# Designing a nanobody against DNA gyrase inhibitory protein

The target was DNA gyrase inhibitory protein from Gammaproteobacteria.

Target sequence: MNYEIKQEEKRTVAGFHLVGPWEQTVKKGFEQLMMWVDSKNIVPKEWVAVYYDNPDETPAEKLRCDTVVTVPGYFTLPENSEGVILTEITGGQYAVAGSSCSR

Starting nanobody, numbered sequentially along the chain: QVQLVESGGGSVQAGGSLRLSCAASGNTSRIVIMGWFRQAPGKEREGVAALMKIAGITYYADSVKGRFTVSLDNAKNTVYLQMNSLKPEDTALYYCAARVSGTLRRFLRGNTADYWGQGTQVTVSA

A model of the two together, with the target as the first chain:
Amino acid sequence: MNYEIKQEEKRTVAGFHLVGPWEQTVKKGFEQLMMWVDSKNIVPKEWVAVYYDNPDETPAEKLRCDTVVTVPGYFTLPENSEGVILTEITGGQYAVAGSSCSR
Amino acid sequence: QVQLVESGGGSVQAGGSLRLSCAASGNTSRIVIMGWFRQAPGKEREGVAALMKIAGITYYADSVKGRFTVSLDNAKNTVYLQMNSLKPEDTALYYCAARVSGTLRRFLRGNTADYWGQGTQVTVSA
Repeated sequence: MNYEIKQEEKRTVAGFHLVGPWEQTVKKGFEQLMMWVDSKNIVPKEWVAVYYDNPDETPAEKLRCDTVVTVPGYFTLPENSEGVILTEITGGQYAVAGSSCSR
Repeated sequence: QVQLVESGGGSVQAGGSLRLSCAASGNTSRIVIMGWFRQAPGKEREGVAALMKIAGITYYADSVKGRFTVSLDNAKNTVYLQMNSLKPEDTALYYCAARVSGTLRRFLRGNTADYWGQGTQVTVSA
């Protein structure tokens, strides 16, 4: 199945919201996410970074990002998932690991 | 339908350096993790180093920490292994490997991958 054809679908994601310089927080966020994914035996589909700010206009210490994995639509957070956000995203605002064909 | 092609293997004296390359081609957009395994004669294959393509997060086996560096050229879909301060016990057939899911720890410790290269020999003489 080719996910490129289905870029319009909403994607359920779970992970962490971080604030601070992106060169630090994105890496730290994915490290934290990987530990959570491992500890809960989650099988991630895609690893996604979501960037909310313009670094030319927002001080580095206030930059916002999310580091998340895509999960099935029926997914619910396991016990002891404190700080983990569960939400939906659509195409166009994120970087996906290993993909150059997404918008 | 991913192909992984290693290069850069060879013979060096202890204390020397080598840089391995692994070019990925085909349907590479789904690859999440790339890395290196090695197998010495008479031993089980073991994970050496890996990275997650997003954010460049890396993970190393304890035996190579501080001596080996894994890196990625995203534009070329090529992962590198810079090997410094080589020891005779680093002698092995080095394999490039890739996964479309999972984490770095599961990849290296699980000794499993979705795609494997054919291997490139590294020989370190005393």

All structures and binding effects described here were computed, and none was measured.

## Step 1: S29R+G102L

The binder's Ser29 (CDR1) grazed target Ala97, and its Gly102 (CDR3) lightly touched target Pro44 and Trp47. With both replaced, the variant underperformed in silico and was discarded. It could not be placed reliably on the target, and either larger side chain may have been responsible.

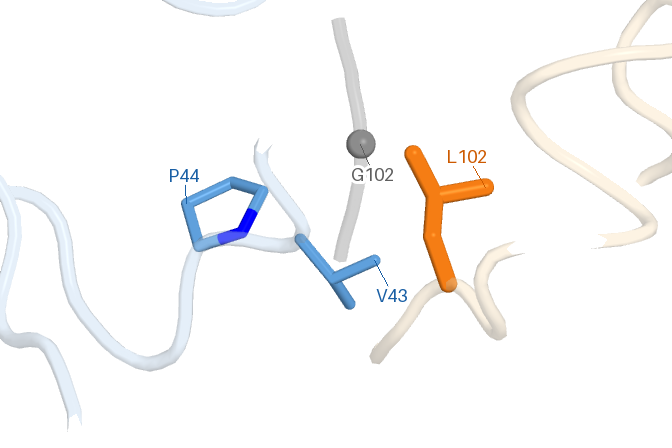
G102L overlaid on the parent's pose near target Val43 and Pro44, with the old side chain gray, the new one orange and target residues blue. Here and below, any dashes link polar atoms that lie close in one sampled model; the text follows the consensus of the predictions, so the two can differ.

## Step 2: S29E+R99I

Ser29 was edited again, together with CDR3's Arg99, which had no stable target contact. The modelled interface improved, and this variant became the parent sequence. Glu29 brushed target Cys101, Ile99 made no lasting contact, and binder Ser101 gained a hydrogen bond to the target's Pro44 backbone. The benefit may have been indirect and could not be assigned to either edit.

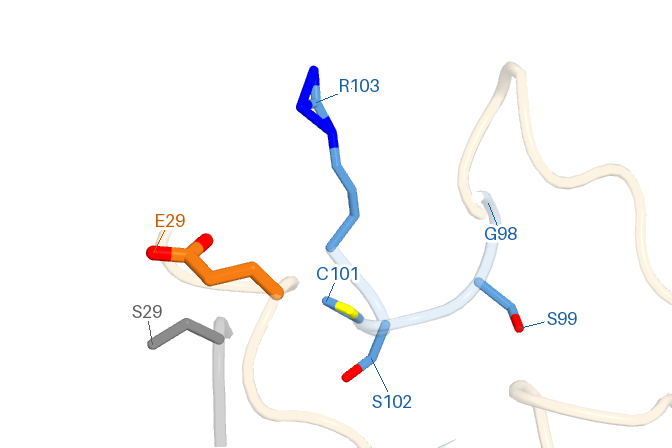
S29E near target Gly98, Ser99, Cys101, Ser102 and Arg103.

## Step 3: R106P

Arg106 in CDR3 formed a salt bridge with target Asp38 and hydrogen bonds to the backbone of Val37 and Ile42. Proline was predicted to be strongly deleterious and was rejected. No dependable binding mode emerged, probably because proline offers neither the charge nor the hydrogen-bond donors of arginine.

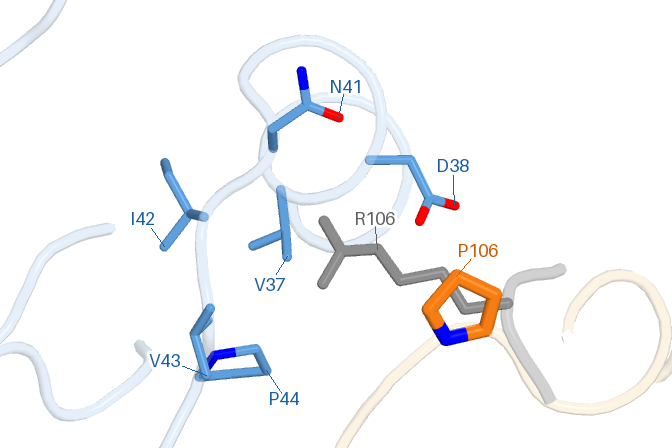
R106P overlaid on the parent's pose near target Val37, Asp38 and Ile42.

## Step 4: T103K

CDR3's Thr103 rested against target Met34, Asp38 and Trp47, and hydrogen-bonded to Asp38. Computed binding went down sharply with lysine, so threonine stayed. The variant's position was uncertain. Although lysine could in principle pair with Asp38, it was probably too long for a site suited to a compact side chain.

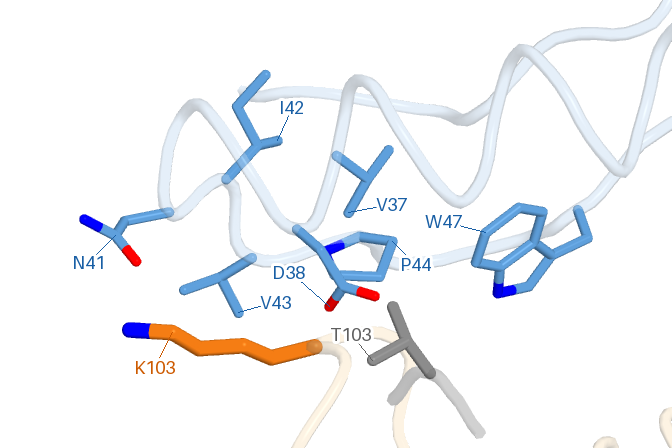
T103K overlaid on the parent's pose near target Val37, Asp38 and Trp47.

## Step 5: V32A

Val32 in CDR1 leaned on target Trp47. Shortening it to alanine was predicted to stabilize the complex, and the edit joined the parent sequence. Ala32 only skimmed Trp47, but binder Ile54 reached target Val48 and binder Ser101 gained a hydrogen bond to the Lys45 backbone. Removing bulk may have let the other loops settle closer.

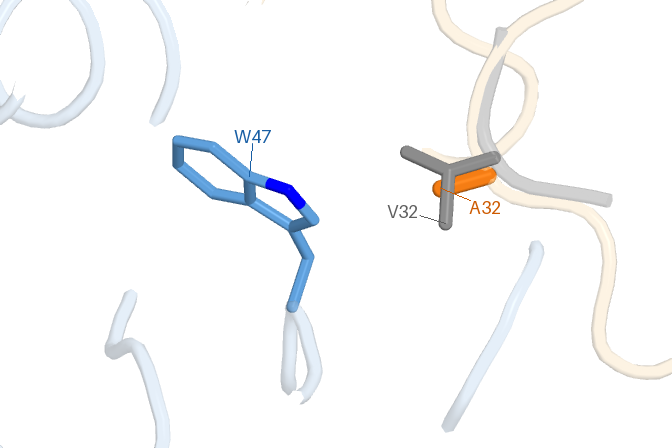
V32A beside target Trp47.

## Step 6: M52G

Met52 in CDR2 lay against target Phe30, Met34 and Trp47. The modelled interface deteriorated badly with glycine, and the edit was dropped. No convincing complex remained. Methionine's flexible, nonpolar chain probably filled this hydrophobic patch, where glycine would leave a gap.

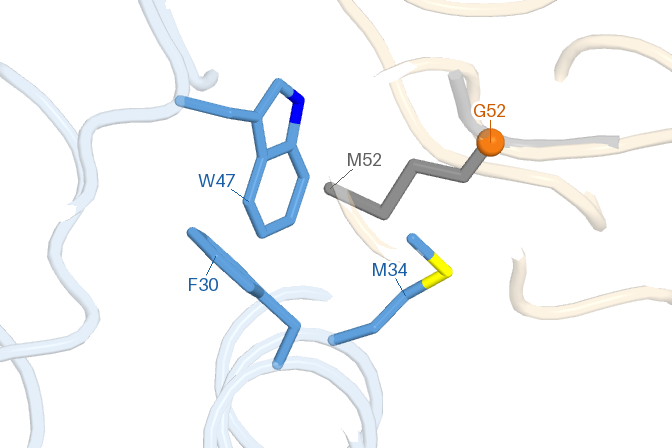
M52G overlaid on the parent's pose near target Phe30, Met34 and Trp47.

## Step 7: L104I

Leu104 in CDR3 made a hydrophobic contact with target Met34. Its isomer isoleucine underperformed in silico, so the parent sequence stood. Ile104 still met Met34, leaving no obvious cause in the contacts, though branching closer to the backbone may have fitted less well.

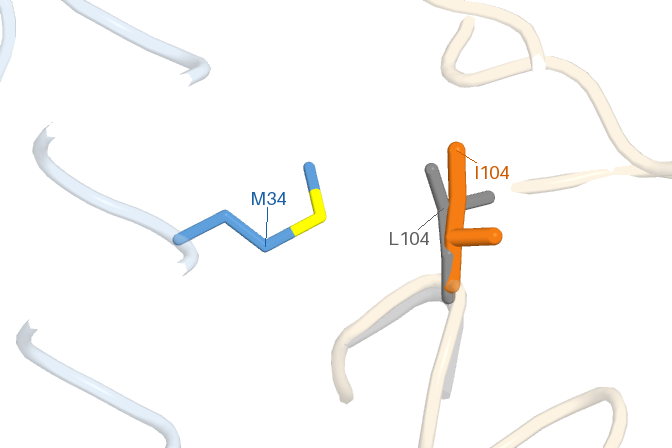
L104I beside target Met34.

## Step 8: S101H

The binder's Ser101 in CDR3 touched target Lys45 and hydrogen-bonded to the backbone of Pro44 and Lys45. With histidine, computed binding went up, giving a new parent sequence. His101 kept the contact with Lys45 but lost those hydrogen bonds. Its ring may have covered the lysine's aliphatic stem better, although the contacts alone did not explain the gain.

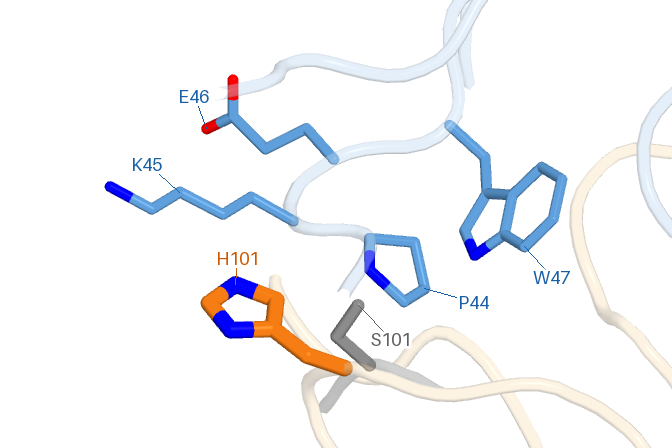
S101H near target Pro44, Lys45, Glu46 and Trp47.

## Step 9: I54L+H101N

Ile54 in CDR2 nestled among target Phe30, Trp47, Val48, Gly98 and Cys101, while binder His101 lay on target Lys45. The paired edits were predicted to destabilize the complex greatly and were not kept. Leu54 retained the aromatic partners but exchanged the others for Ala97, and Asn101 only grazed Pro44 and Lys45. Poorer packing at either site could have caused the loss.

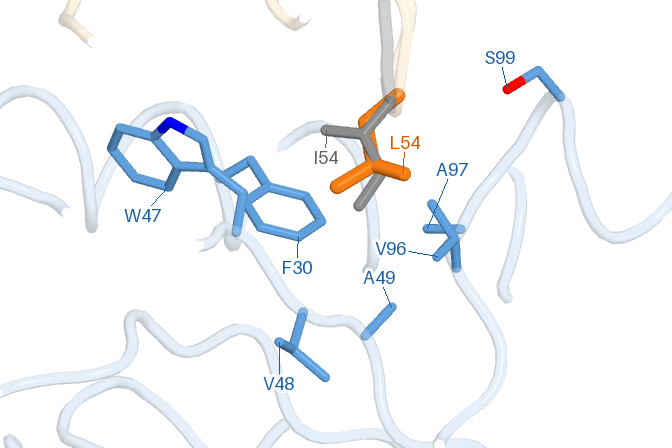
I54L near target Phe30, Trp47, Val48 and Ala97.

## Step 10: L104V

Leu104, the binder residue resting on target Met34, was shortened to valine. The variant underperformed by a wide margin in silico and was set aside. Val104 still touched Met34, but binder Thr103 traded target Val37 and Trp47 for Pro44, and Arg106 lost its hydrogen bond to Val37. Binder Arg105 now met target Asp38. The smaller residue apparently let CDR3 shift.

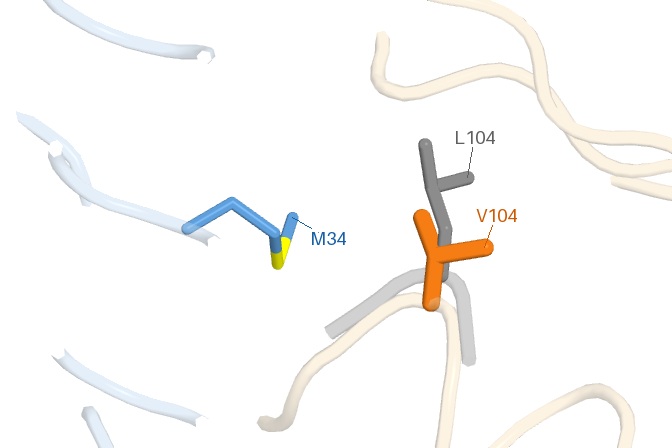
L104V beside target Met34.

## Step 11: K53L+I54M

In CDR2, Lys53 had no persistent target contact, whereas Ile54 touched target Phe30, Trp47, Val48, Gly98 and Cys101. Computed binding fell steeply, and neither edit was retained. Leu53 also made no stable contact. Met54 kept Phe30 and Trp47 but otherwise moved to Ala95, Val96 and Ala97. That altered fit may have been costly, though an effect of K53L could not be excluded.

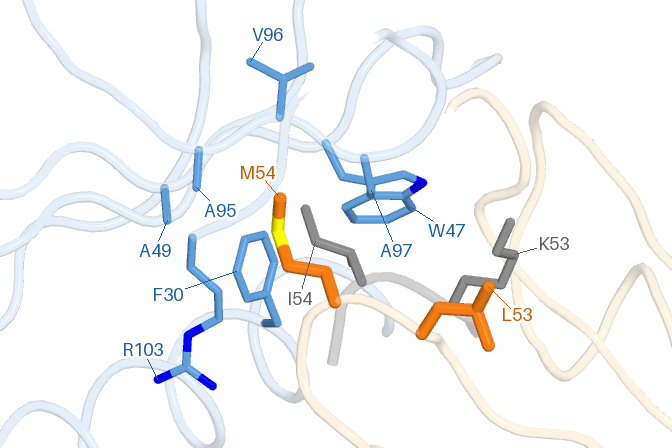
K53L+I54M near target Phe30, Trp47, Ala95, Val96 and Ala97.

## Step 12: I54F

Ile54, seated by target Phe30, Trp47 and Val48, was next changed alone. Phenylalanine was predicted to be highly deleterious, and isoleucine remained. The model found no trustworthy arrangement, suggesting that a rigid ring was too bulky here despite the aromatic neighbours.

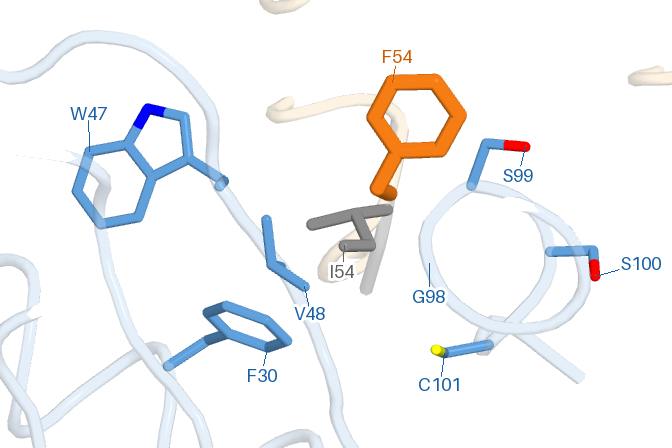
I54F overlaid on the parent's pose near target Phe30, Trp47, Val48 and Gly98.

## Step 13: L104F

Leu104, the partner of target Met34, was enlarged to phenylalanine. The modelled interface deteriorated severely, leaving the parent sequence unchanged. Phe104 kept Met34, but binder Thr103 swapped target Trp47 for Pro44. Arg106 lost its Asp38 salt bridge and Val37 hydrogen bond, which a new hydrogen bond from binder Arg105 to target Asn41 did not offset. Leucine's particular shape seemed to hold the loop in register.

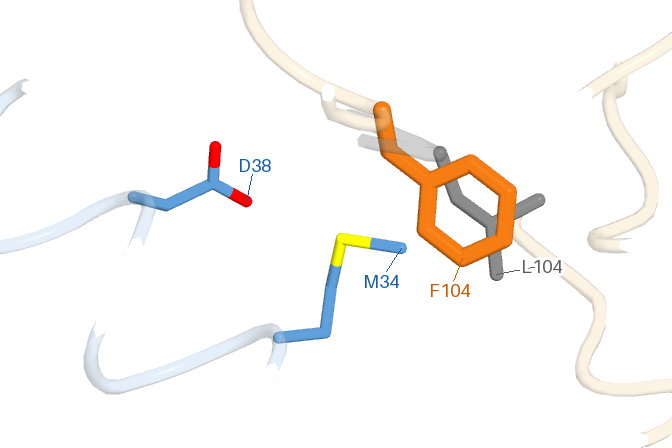
L104F near target Met34 and Asp38.

## Step 14: I57P

Ile57 in CDR2 lay along target Lys27, Phe30 and Glu31. Proline was predicted to destabilize the complex substantially and was discarded. The variant could not be positioned with confidence. Proline probably covered less of this helical surface and may also have distorted CDR2.

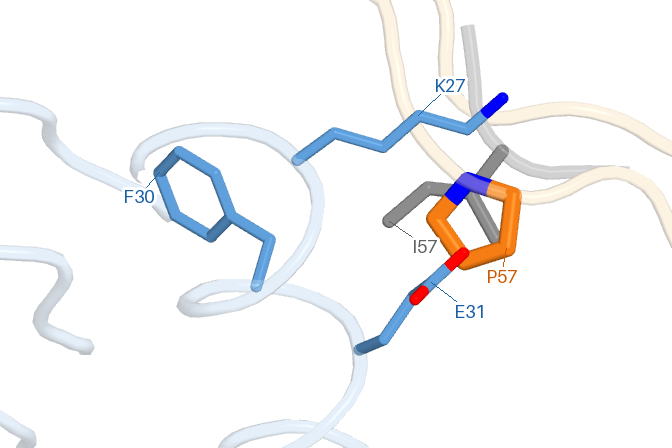
I57P overlaid on the parent's pose near target Lys27, Phe30 and Glu31.

## Step 15: H101E

The binder's His101, resting on target Lys45, became glutamate. Computed binding went far down, so histidine was kept. Glu101 still touched Lys45, but no salt bridge appeared. The contacts gave no clear explanation, although a negative charge near target Glu46 may have been unfavourable.

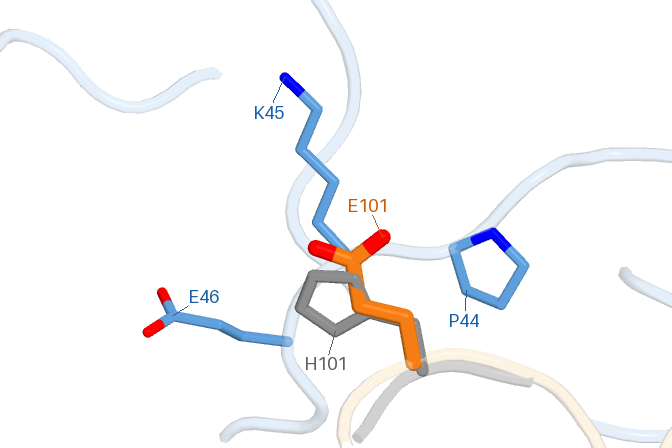
H101E near target Pro44, Lys45 and Glu46.

## Step 16: I57A

Ile57, which covered target Lys27, Phe30 and Glu31, was trimmed to alanine. This variant heavily underperformed in silico and was rejected. Its placement was again unreliable. Because alanine imposes none of proline's backbone constraints, lost hydrophobic coverage was the simplest reading of both results.

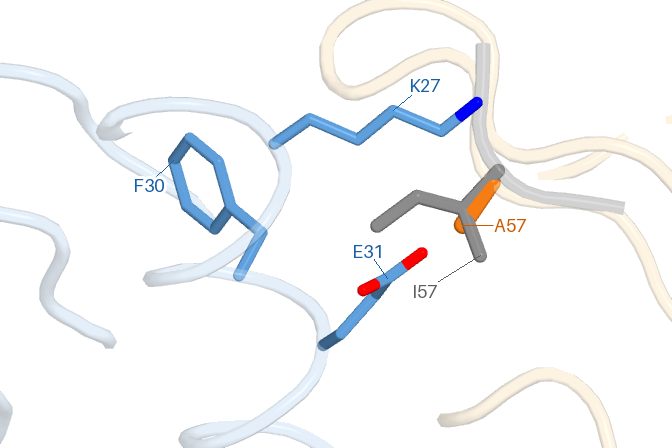
I57A overlaid on the parent's pose near target Lys27, Phe30 and Glu31.

## Step 17: G102Y

Gly102 in CDR3 hydrogen-bonded through its backbone to target Trp47. Tyrosine was predicted to be severely deleterious and was not adopted. No well-defined complex was obtained. Such a close backbone approach probably left little room for a large side chain, which would also fit the result with leucine in step 1.

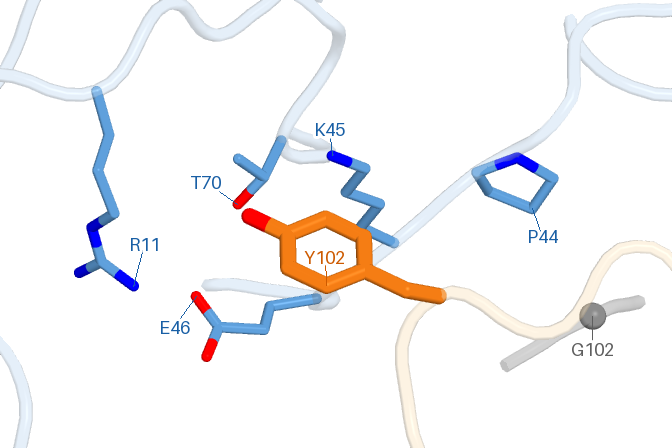
G102Y overlaid on the parent's pose near target Pro44, Lys45 and Glu46.

## The final design

The best design came from step 8 and carried S29E+V32A+R99I+S101H. It far outperformed the starting nanobody in silico, and its interface was predicted with confidence.

Final sequence: QVQLVESGGGSVQAGGSLRLSCAASGNTERIAIMGWFRQAPGKEREGVAALMKIAGITYYADSVKGRFTVSLDNAKNTVYLQMNSLKPEDTALYYCAAIVHGTLRRFLRGNTADYWGQGTQVTVSA

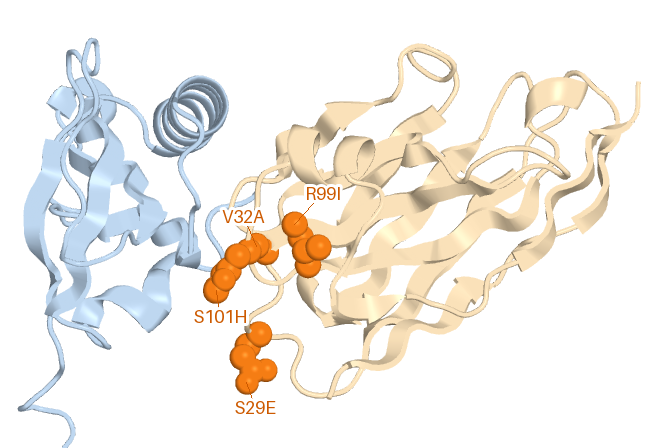
The whole final complex, with the target pale blue, the binder pale orange and side chains that differ from the start as orange spheres.

## What this target wants from a binder

The predictions favoured well-fitted nonpolar side chains over the target's Phe30, Met34 and Trp47. In CDR2, that meant methionine at 52, isoleucine at 54 and a substantial hydrophobic residue such as isoleucine at 57, with Ala55 also touching Phe30. In CDR1, alanine was preferred to valine at 32.

In CDR3, they favoured histidine at 101 against target Lys45, glycine at 102 near Trp47, and leucine at 104 against Met34. A compact hydrogen-bonding threonine at 103 and arginine at 106 engaged target Asp38, with the arginine also reaching the backbone of Val37 and Ile42. Glu29 and Ile99 were supported only as a pair.

The models argued against large rings at binder positions 54 and 102, small residues at 52 and 57, proline at 57 or 106, glutamate at 101 and lysine at 103. At 104, even closely related hydrophobic residues lowered predicted binding, suggesting that shape mattered as much as chemistry.